# Reading a nanobody interface, one mutation at a time

The target was ferrous iron transport protein A from the TACK group.

Target sequence: MEAVSLDSVREGARVTVLQINGDGWVRRLYQMGVLPGSKLEVVFNRGFGPLIVRVGDTEISIGRGIARKILVRVDES

Starting nanobody, numbered sequentially along the chain: EVQLQASGGGLVQAGGSLRLSCAASGSGFTINSWAWYRQSPGKERELVAKSAYGTTTYADSVKGRFTISNDAAKNTVDLQMNSLKPEDTAVYYCNAQIYFRRFPPQPLNGVWGQGTQVTVSS

Predicted structure:
Amino acid sequence: MEAVSLDSVREGARVTVLQINGDGWVRRLYQMGVLPGSKLEVVFNRGFGPLIVRVGDTEISIGRGIARKILVRVDES
Amino acid sequence: EVQLQASGGGLVQAGGSLRLSCAASGSGFTINSWAWYRQSPGKERELVAKSAYGTTTYADSVKGRFTISNDAAKNTVDLQMNSLKPEDTAVYYCNAQIYFRRFPPQPLNGVWGQGTQVTVSS
Repeated sequence: MEAVSLDSVREGARVTVLQINGDGWVRRLYQMGVLPGSKLEVVFNRGFGPLIVRVGDTEISIGRGIARKILVRVDES
Repeated sequence: EVQLQASGGGLVQAGGSLRLSCAASGSGFTINSWAWYRQSPGKERELVAKSAYGTTTYADSVKGRFTISNDAAKNTVDLQMNSLKPEDTAVYYCNAQIYFRRFPPQPLNGVWGQGTQVTVSS
């Protein structure tokens, strides 16, 4: 299975978080349910500006700089 | 601070048309999606139309008669209401889901406008 950064994932894809490479904002991601093992759906990604991802019933805005530091596996649809 | 202002309501005869508008004011935010809701006295608020992620959704009771549209440059959403019926009489509310561009990862935030009365006479 190949790991990719979250910012590269197309709209509509479902992913599993593998690793988060950062500090200062990692606790905020954890509190919103984004941590290794979490399932996310990429709801909005235009290649610029923030991504919108869905975690459970919650939609979250994630800036591209932070999304580049979130490694995911794209799950089979 | 983000504020929504709805306008365009009023009294109209059955079969007529009205156009509602809602404008967002403030700075530092981006609107992710728009919705219109309505509420008649003694009833629960119901979704009328929603525009999100390139898709529009309508309540069955208004399909074919109402059209939601938005202008991203002006941060506005409109609801064109044609072939109005007395049953459409309600207070109409606009809603937006937003995020603030400068803040770290965050849930989308819902913001509501004040209601605008639409009254359809027979």

All structures and changes in binding described here were computed predictions, not measurements.

## 1. N to Q at position 109

The first variant lengthened the binder's N109, a CDR3 residue with no lasting target contact, to Q. The modelled interface improved, and this variant became the parent, the design on which further mutations were made. Q109 made no lasting contact either, so the contacts did not explain the gain.

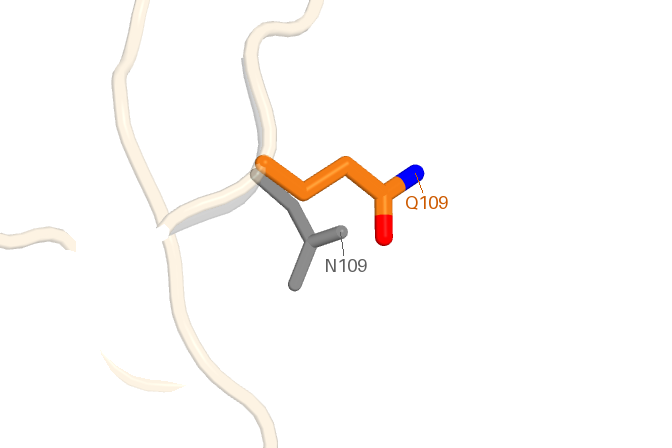
N to Q at position 109, with the old side chain gray and the new one orange; target residues, blue in close-ups, were too distant to draw. These views use one predicted model apiece and draw its polar contacts as dashes; the text follows the consensus of the predictions, so the two can differ.

## 2. Y to W at position 53

In CDR2, the binder's Y53 lay against target strand residues V43, F44, I52 and E59, and hydrogen-bonded to E59. Replacing it with W brought a large predicted loss, and the parent was kept.

The variant could not be placed reliably on the target. W is also aromatic, but its larger ring system and lack of a hydroxyl may have spoiled the fit.

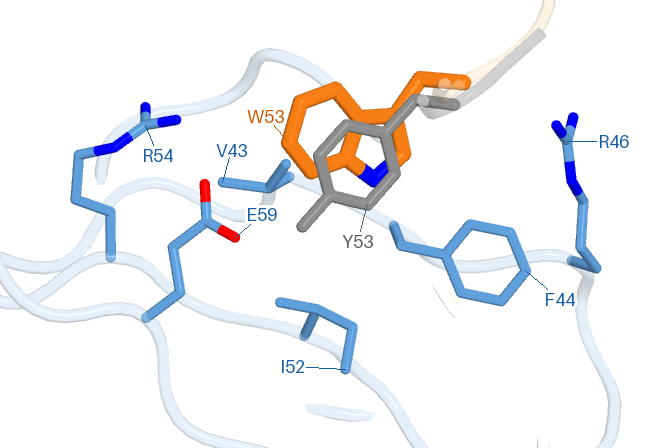
Y to W at position 53, with target residues V43, F44, R46, I52, R54 and E59.

## 3. Y to D at position 53

Next, D replaced Y53, whose ring rested on the target's V43, F44 and I52. The modelled interaction became much weaker, and the mutation was dropped.

No dependable binding arrangement emerged. The short side chain probably could not cover this nonpolar patch, and its negative charge may also have repelled the target's E59.

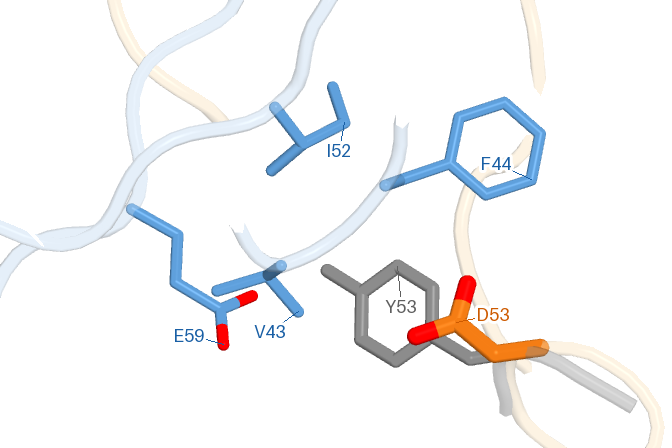
Y to D at position 53, overlaid on the parent's pose beside target residues V43, F44, I52 and E59.

## 4. Q to Y at position 106

The binder's Q106, in CDR3, shared a backbone-to-backbone hydrogen bond with the target's S61. With Y in its place, the modelled interface deteriorated sharply, so Q stayed.

The binder's position became uncertain. Y has the same backbone groups as Q, so the parent's contact did not explain the loss, although a bulkier side chain might have disturbed the loop.

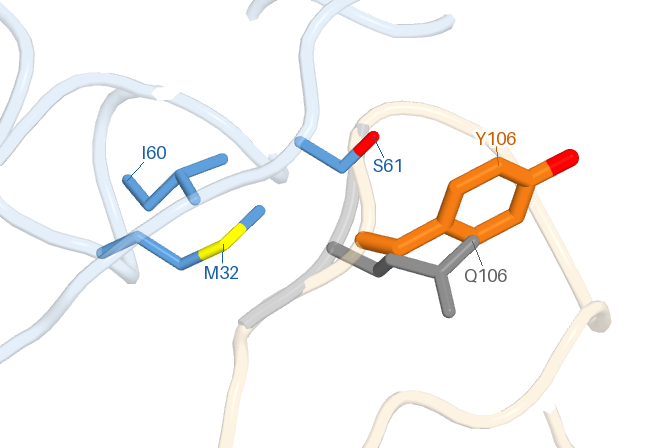
Q to Y at position 106, with target residues M32, I60 and S61.

## 5. P to D at position 105

This variant put D in place of the binder's P105, which nestled against target helix residues R28, L29, M32 and I66. The predicted effect was strongly negative, and the parent stood.

No trustworthy complex was obtained. Although D could in principle pair with the target's R28, the other neighbours were hydrophobic, and burying a charge among them was probably costly.

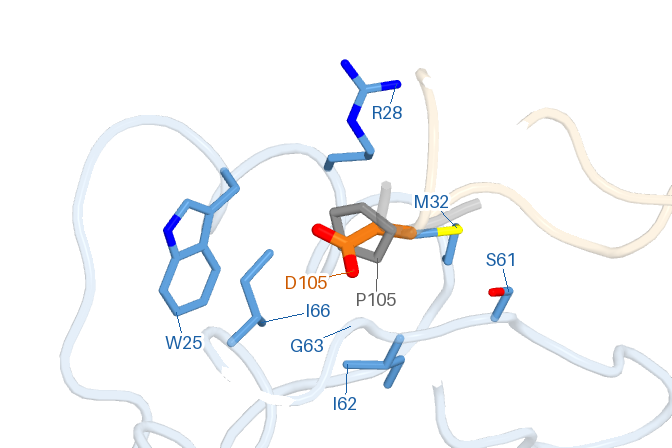
P to D at position 105, overlaid on the parent's pose among target residues including W25, R28, M32 and I66.

## 6. Y to D at position 99

The binder's Y99, in CDR3, leaned on the target's P50, I52 and S61. Changing it to D weakened the modelled interaction, and Y was retained.

D99 formed a hydrogen bond to S61 but lost the ring's packing. The new polar contact apparently did not make up for uncovering the nonpolar P50 and I52.

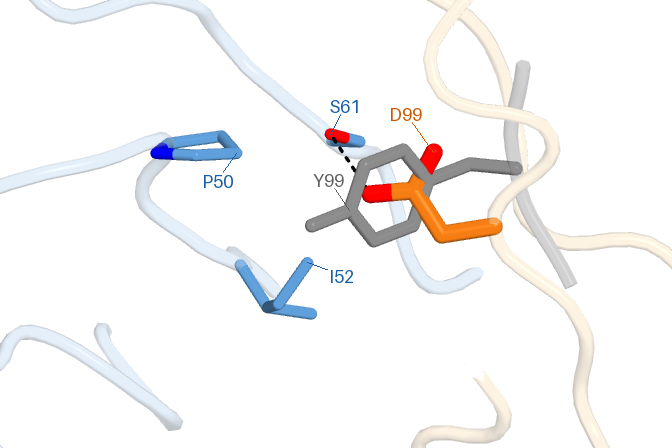
Y to D at position 99, with target residues P50, I52 and S61.

## 7. L to E at position 108

Here E replaced the binder's L108, a CDR3 residue that touched the target's I52 and E59 and made a backbone-to-backbone hydrogen bond with E59. A large predicted loss followed, leaving the parent unchanged.

The variant had no well-defined placement. A likely reason was that E removed a hydrophobic partner for I52 while bringing a negative charge close to E59.

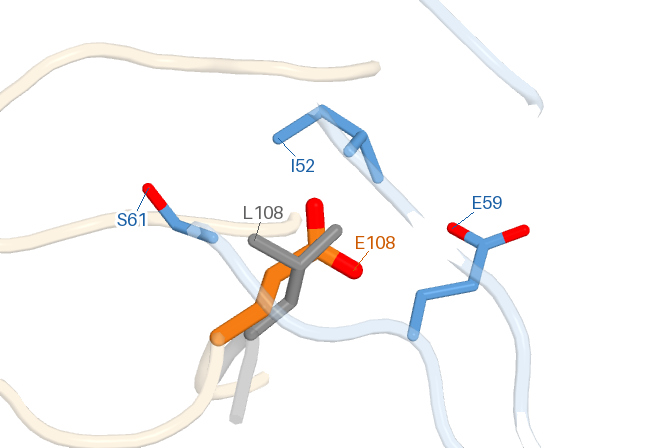
L to E at position 108, overlaid on the parent's pose with target residues I52, E59 and S61.

## 8. L to Y at position 108

The same L108, beside the target's I52 and E59, was then changed to Y. The modelled interface deteriorated greatly, and L remained.

Again the arrangement of the complex was unresolved. Since Y is uncharged, repulsion could not account for both losses, and the site seemed to favor a nonpolar side chain of moderate size.

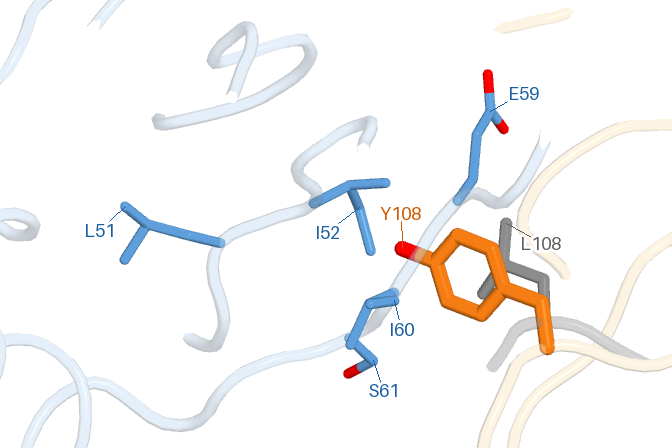
L to Y at position 108, overlaid on the parent's pose with target residues L51, I52, E59, I60 and S61.

## 9. Y to Q at position 53

Q was substituted for the binder's Y53, which combined packing around the target's F44 with a hydrogen bond to E59. The modelled interaction got far weaker, and the variant was set aside.

Its contacts could not be assigned with confidence. Q can donate a hydrogen bond, but its flexible, polar side chain was probably a poor substitute for a broad ring.

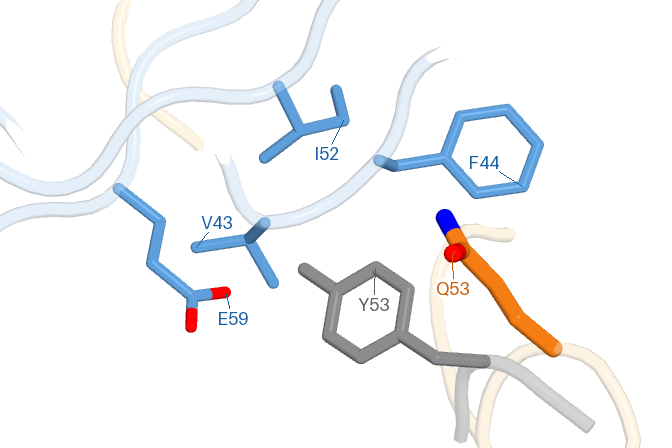
Y to Q at position 53, overlaid on the parent's pose near target residues V43, F44, I52 and E59.

## 10. Y to N at position 53

The shorter amide, N, then took the place of Y53 opposite the target's V43, F44, I52 and E59. The predicted effect was strongly negative, so Y was kept.

No reliable binding geometry was found. N resembles D without the charge, which suggested that losing the tyrosine's contacts was damaging even without repulsion.

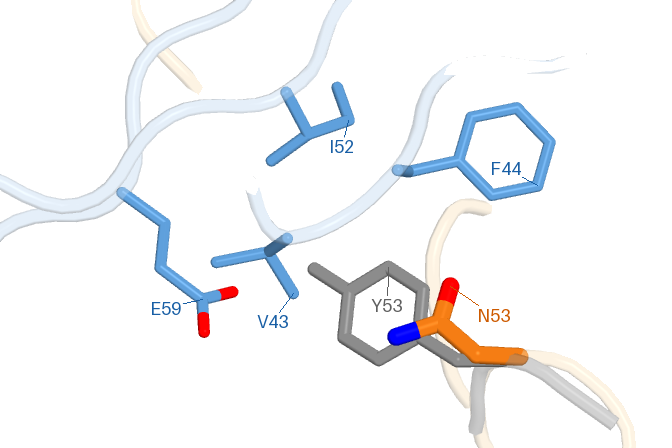
Y to N at position 53, overlaid on the parent's pose with target residues V43, F44, I52 and E59.

## 11. P to I at position 105

The binder's P105, in contact with the target's R28, L29, M32 and I66, was changed to I. The result was a large predicted gain, and this variant became the parent, with Q109 carried along.

I105 kept R28, L29 and I66 as partners, lost M32 and reached the target's W25. Its binder neighbour P104 gained packing against W25 and I66, plus a backbone-to-backbone hydrogen bond with the target's G63. The branched hydrophobic side chain probably filled this surface better, and removing proline's backbone constraint may have let the loop settle closer.

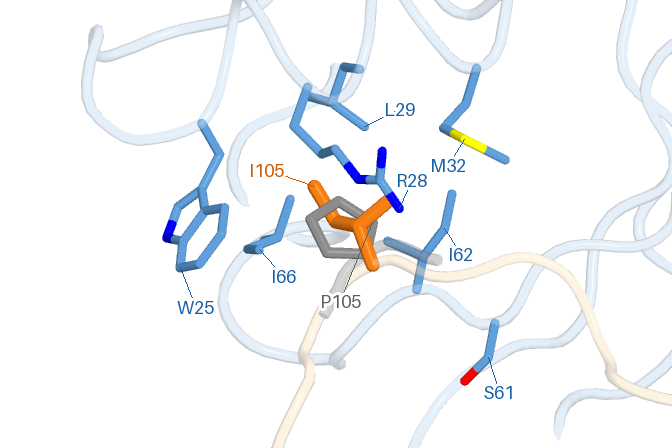
P to I at position 105, with target residues W25, R28, L29, M32, S61, I62 and I66.

## 12. N to A at position 32

In CDR1, the binder's N32 only grazed the target's I52 and E59. When it was shortened to A, the modelled interface improved, and A32 joined I105 and Q109 in the parent.

A32 merely brushed I52, but the binder's Y53 now packed against that residue, and I105 against the target's M32. Trimming a polar group at the rim may have helped these other residues seat themselves.

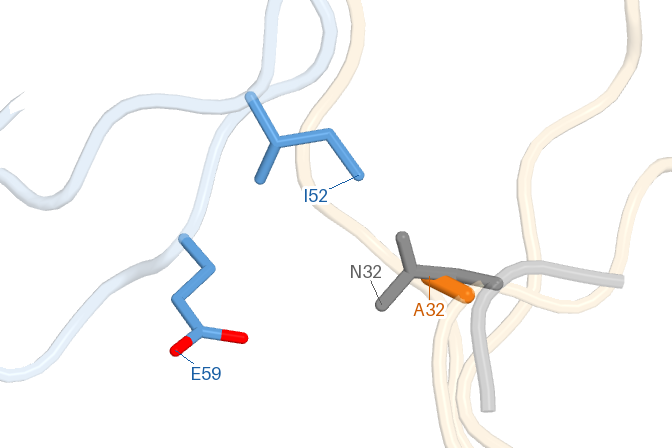
N to A at position 32, with target residues I52 and E59.

## 13. F to I at position 103

The binder's F103, in CDR3, had no persistent target contact and was mutated to I. The modelled interaction was essentially unchanged, and the mutation was not adopted. I103 also found no regular partner, suggesting that this side chain contributed little to the interface.

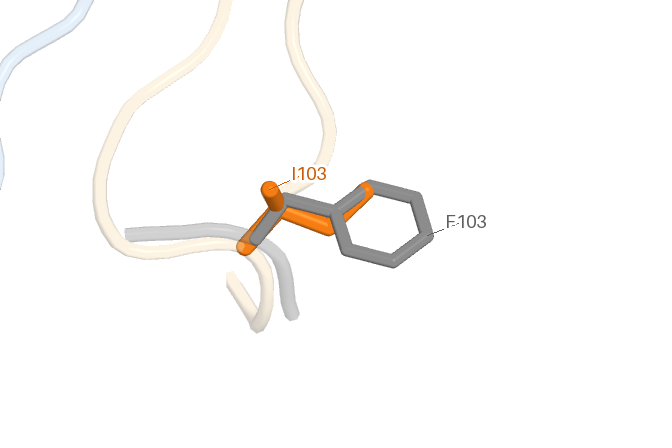
F to I at position 103, with no target residue near enough to draw.

## 14. Y to T at position 53

In the current parent, Y53 touched the target's V43, F44, I52 and E59 and hydrogen-bonded to E59. Replacing it with T produced a predicted loss, and the parent was retained.

T53 kept only the contact with F44, and the binder's I105 lost touch with the target's M32. T has a hydroxyl, but was presumably too short to span the patch and reach E59.

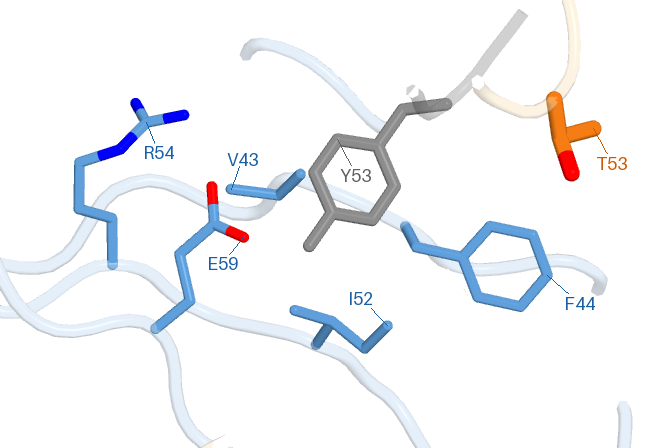
Y to T at position 53, with target residues V43, F44, I52, R54 and E59.

## 15. F to Y at position 100

Changing the binder's F100 to Y added a hydroxyl to a CDR3 ring that made no consistent target contact. The predicted effect was about neutral, so F stayed. Y100 did not engage the target steadily either, which probably explained the lack of change.

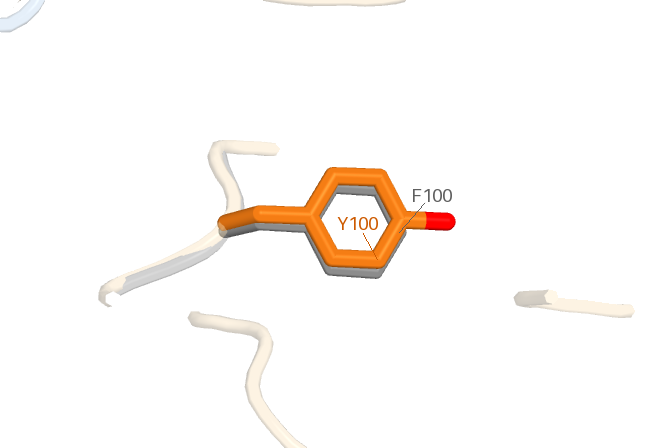
F to Y at position 100, with no target residue close enough to show.

## 16. Q to R at position 106

R replaced the binder's Q106, whose backbone was hydrogen-bonded to that of the target's S61. The modelled interface deteriorated severely, and the mutation was discarded.

R106 kept that bond and added a further backbone hydrogen bond to S61, while the binder's I105 lost its contact with the target's M32. As with Y, a larger side chain may have shifted the loop, though the contacts hardly explained so large a loss.

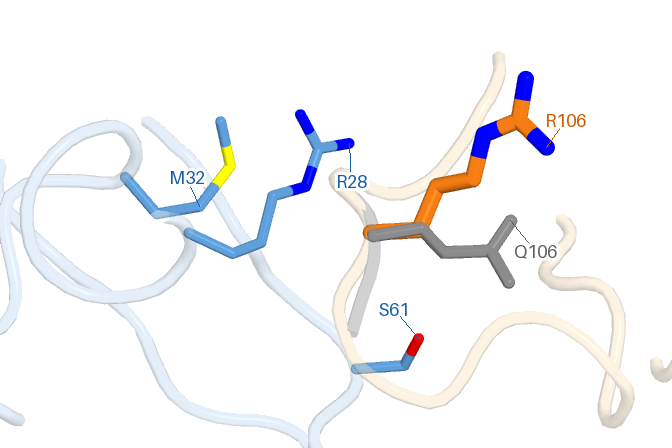
Q to R at position 106, with target residues R28, M32 and S61.

## The final design and what the predictions favored

The best design was variant 12, which combined N to A at position 32, P to I at position 105 and N to Q at position 109. It showed a large predicted gain over the start, and its interface was modelled with confidence.

Final sequence: EVQLQASGGGLVQAGGSLRLSCAASGSGFTIASWAWYRQSPGKERELVAKSAYGTTTYADSVKGRFTISNDAAKNTVDLQMNSLKPEDTAVYYCNAQIYFRRFPIQPLQGVWGQGTQVTVSS

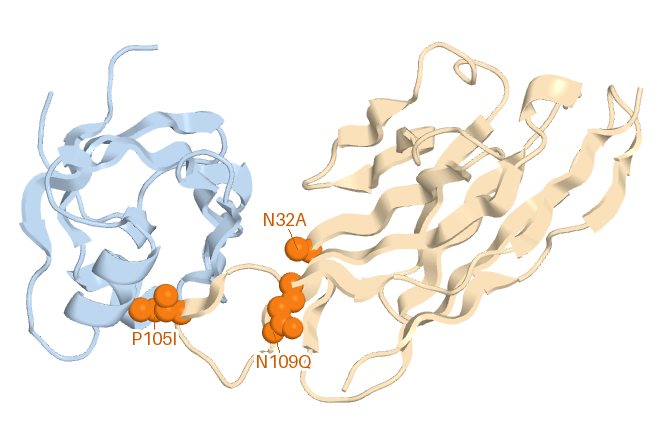
The whole final complex, with the target pale blue, the binder pale orange and the side chains that differed from the start as orange spheres.

On the target's strands, the predictions favored Y at binder position 53, covering V43, F44 and I52 while hydrogen-bonding to E59. They also preferred Y at position 99, against the target's P50 and S61, and the medium-sized, nonpolar L at position 108, against E59. At the rim, a small A was favored over N at position 32.

On the target's helical side, they favored the branched, hydrophobic I at binder position 105, touching W25, R28, L29, M32 and I66, with further packing from the binder's P104 and P107. Backbone hydrogen bonds tied the binder's P104, Q106 and L108 to the target's G63, S61 and E59, respectively.

The predictions argued against acidic residues at binder positions 53, 99, 105 and 108, against W or smaller polar residues at 53, and against the bulkier Y or R at 106 and Y at 108.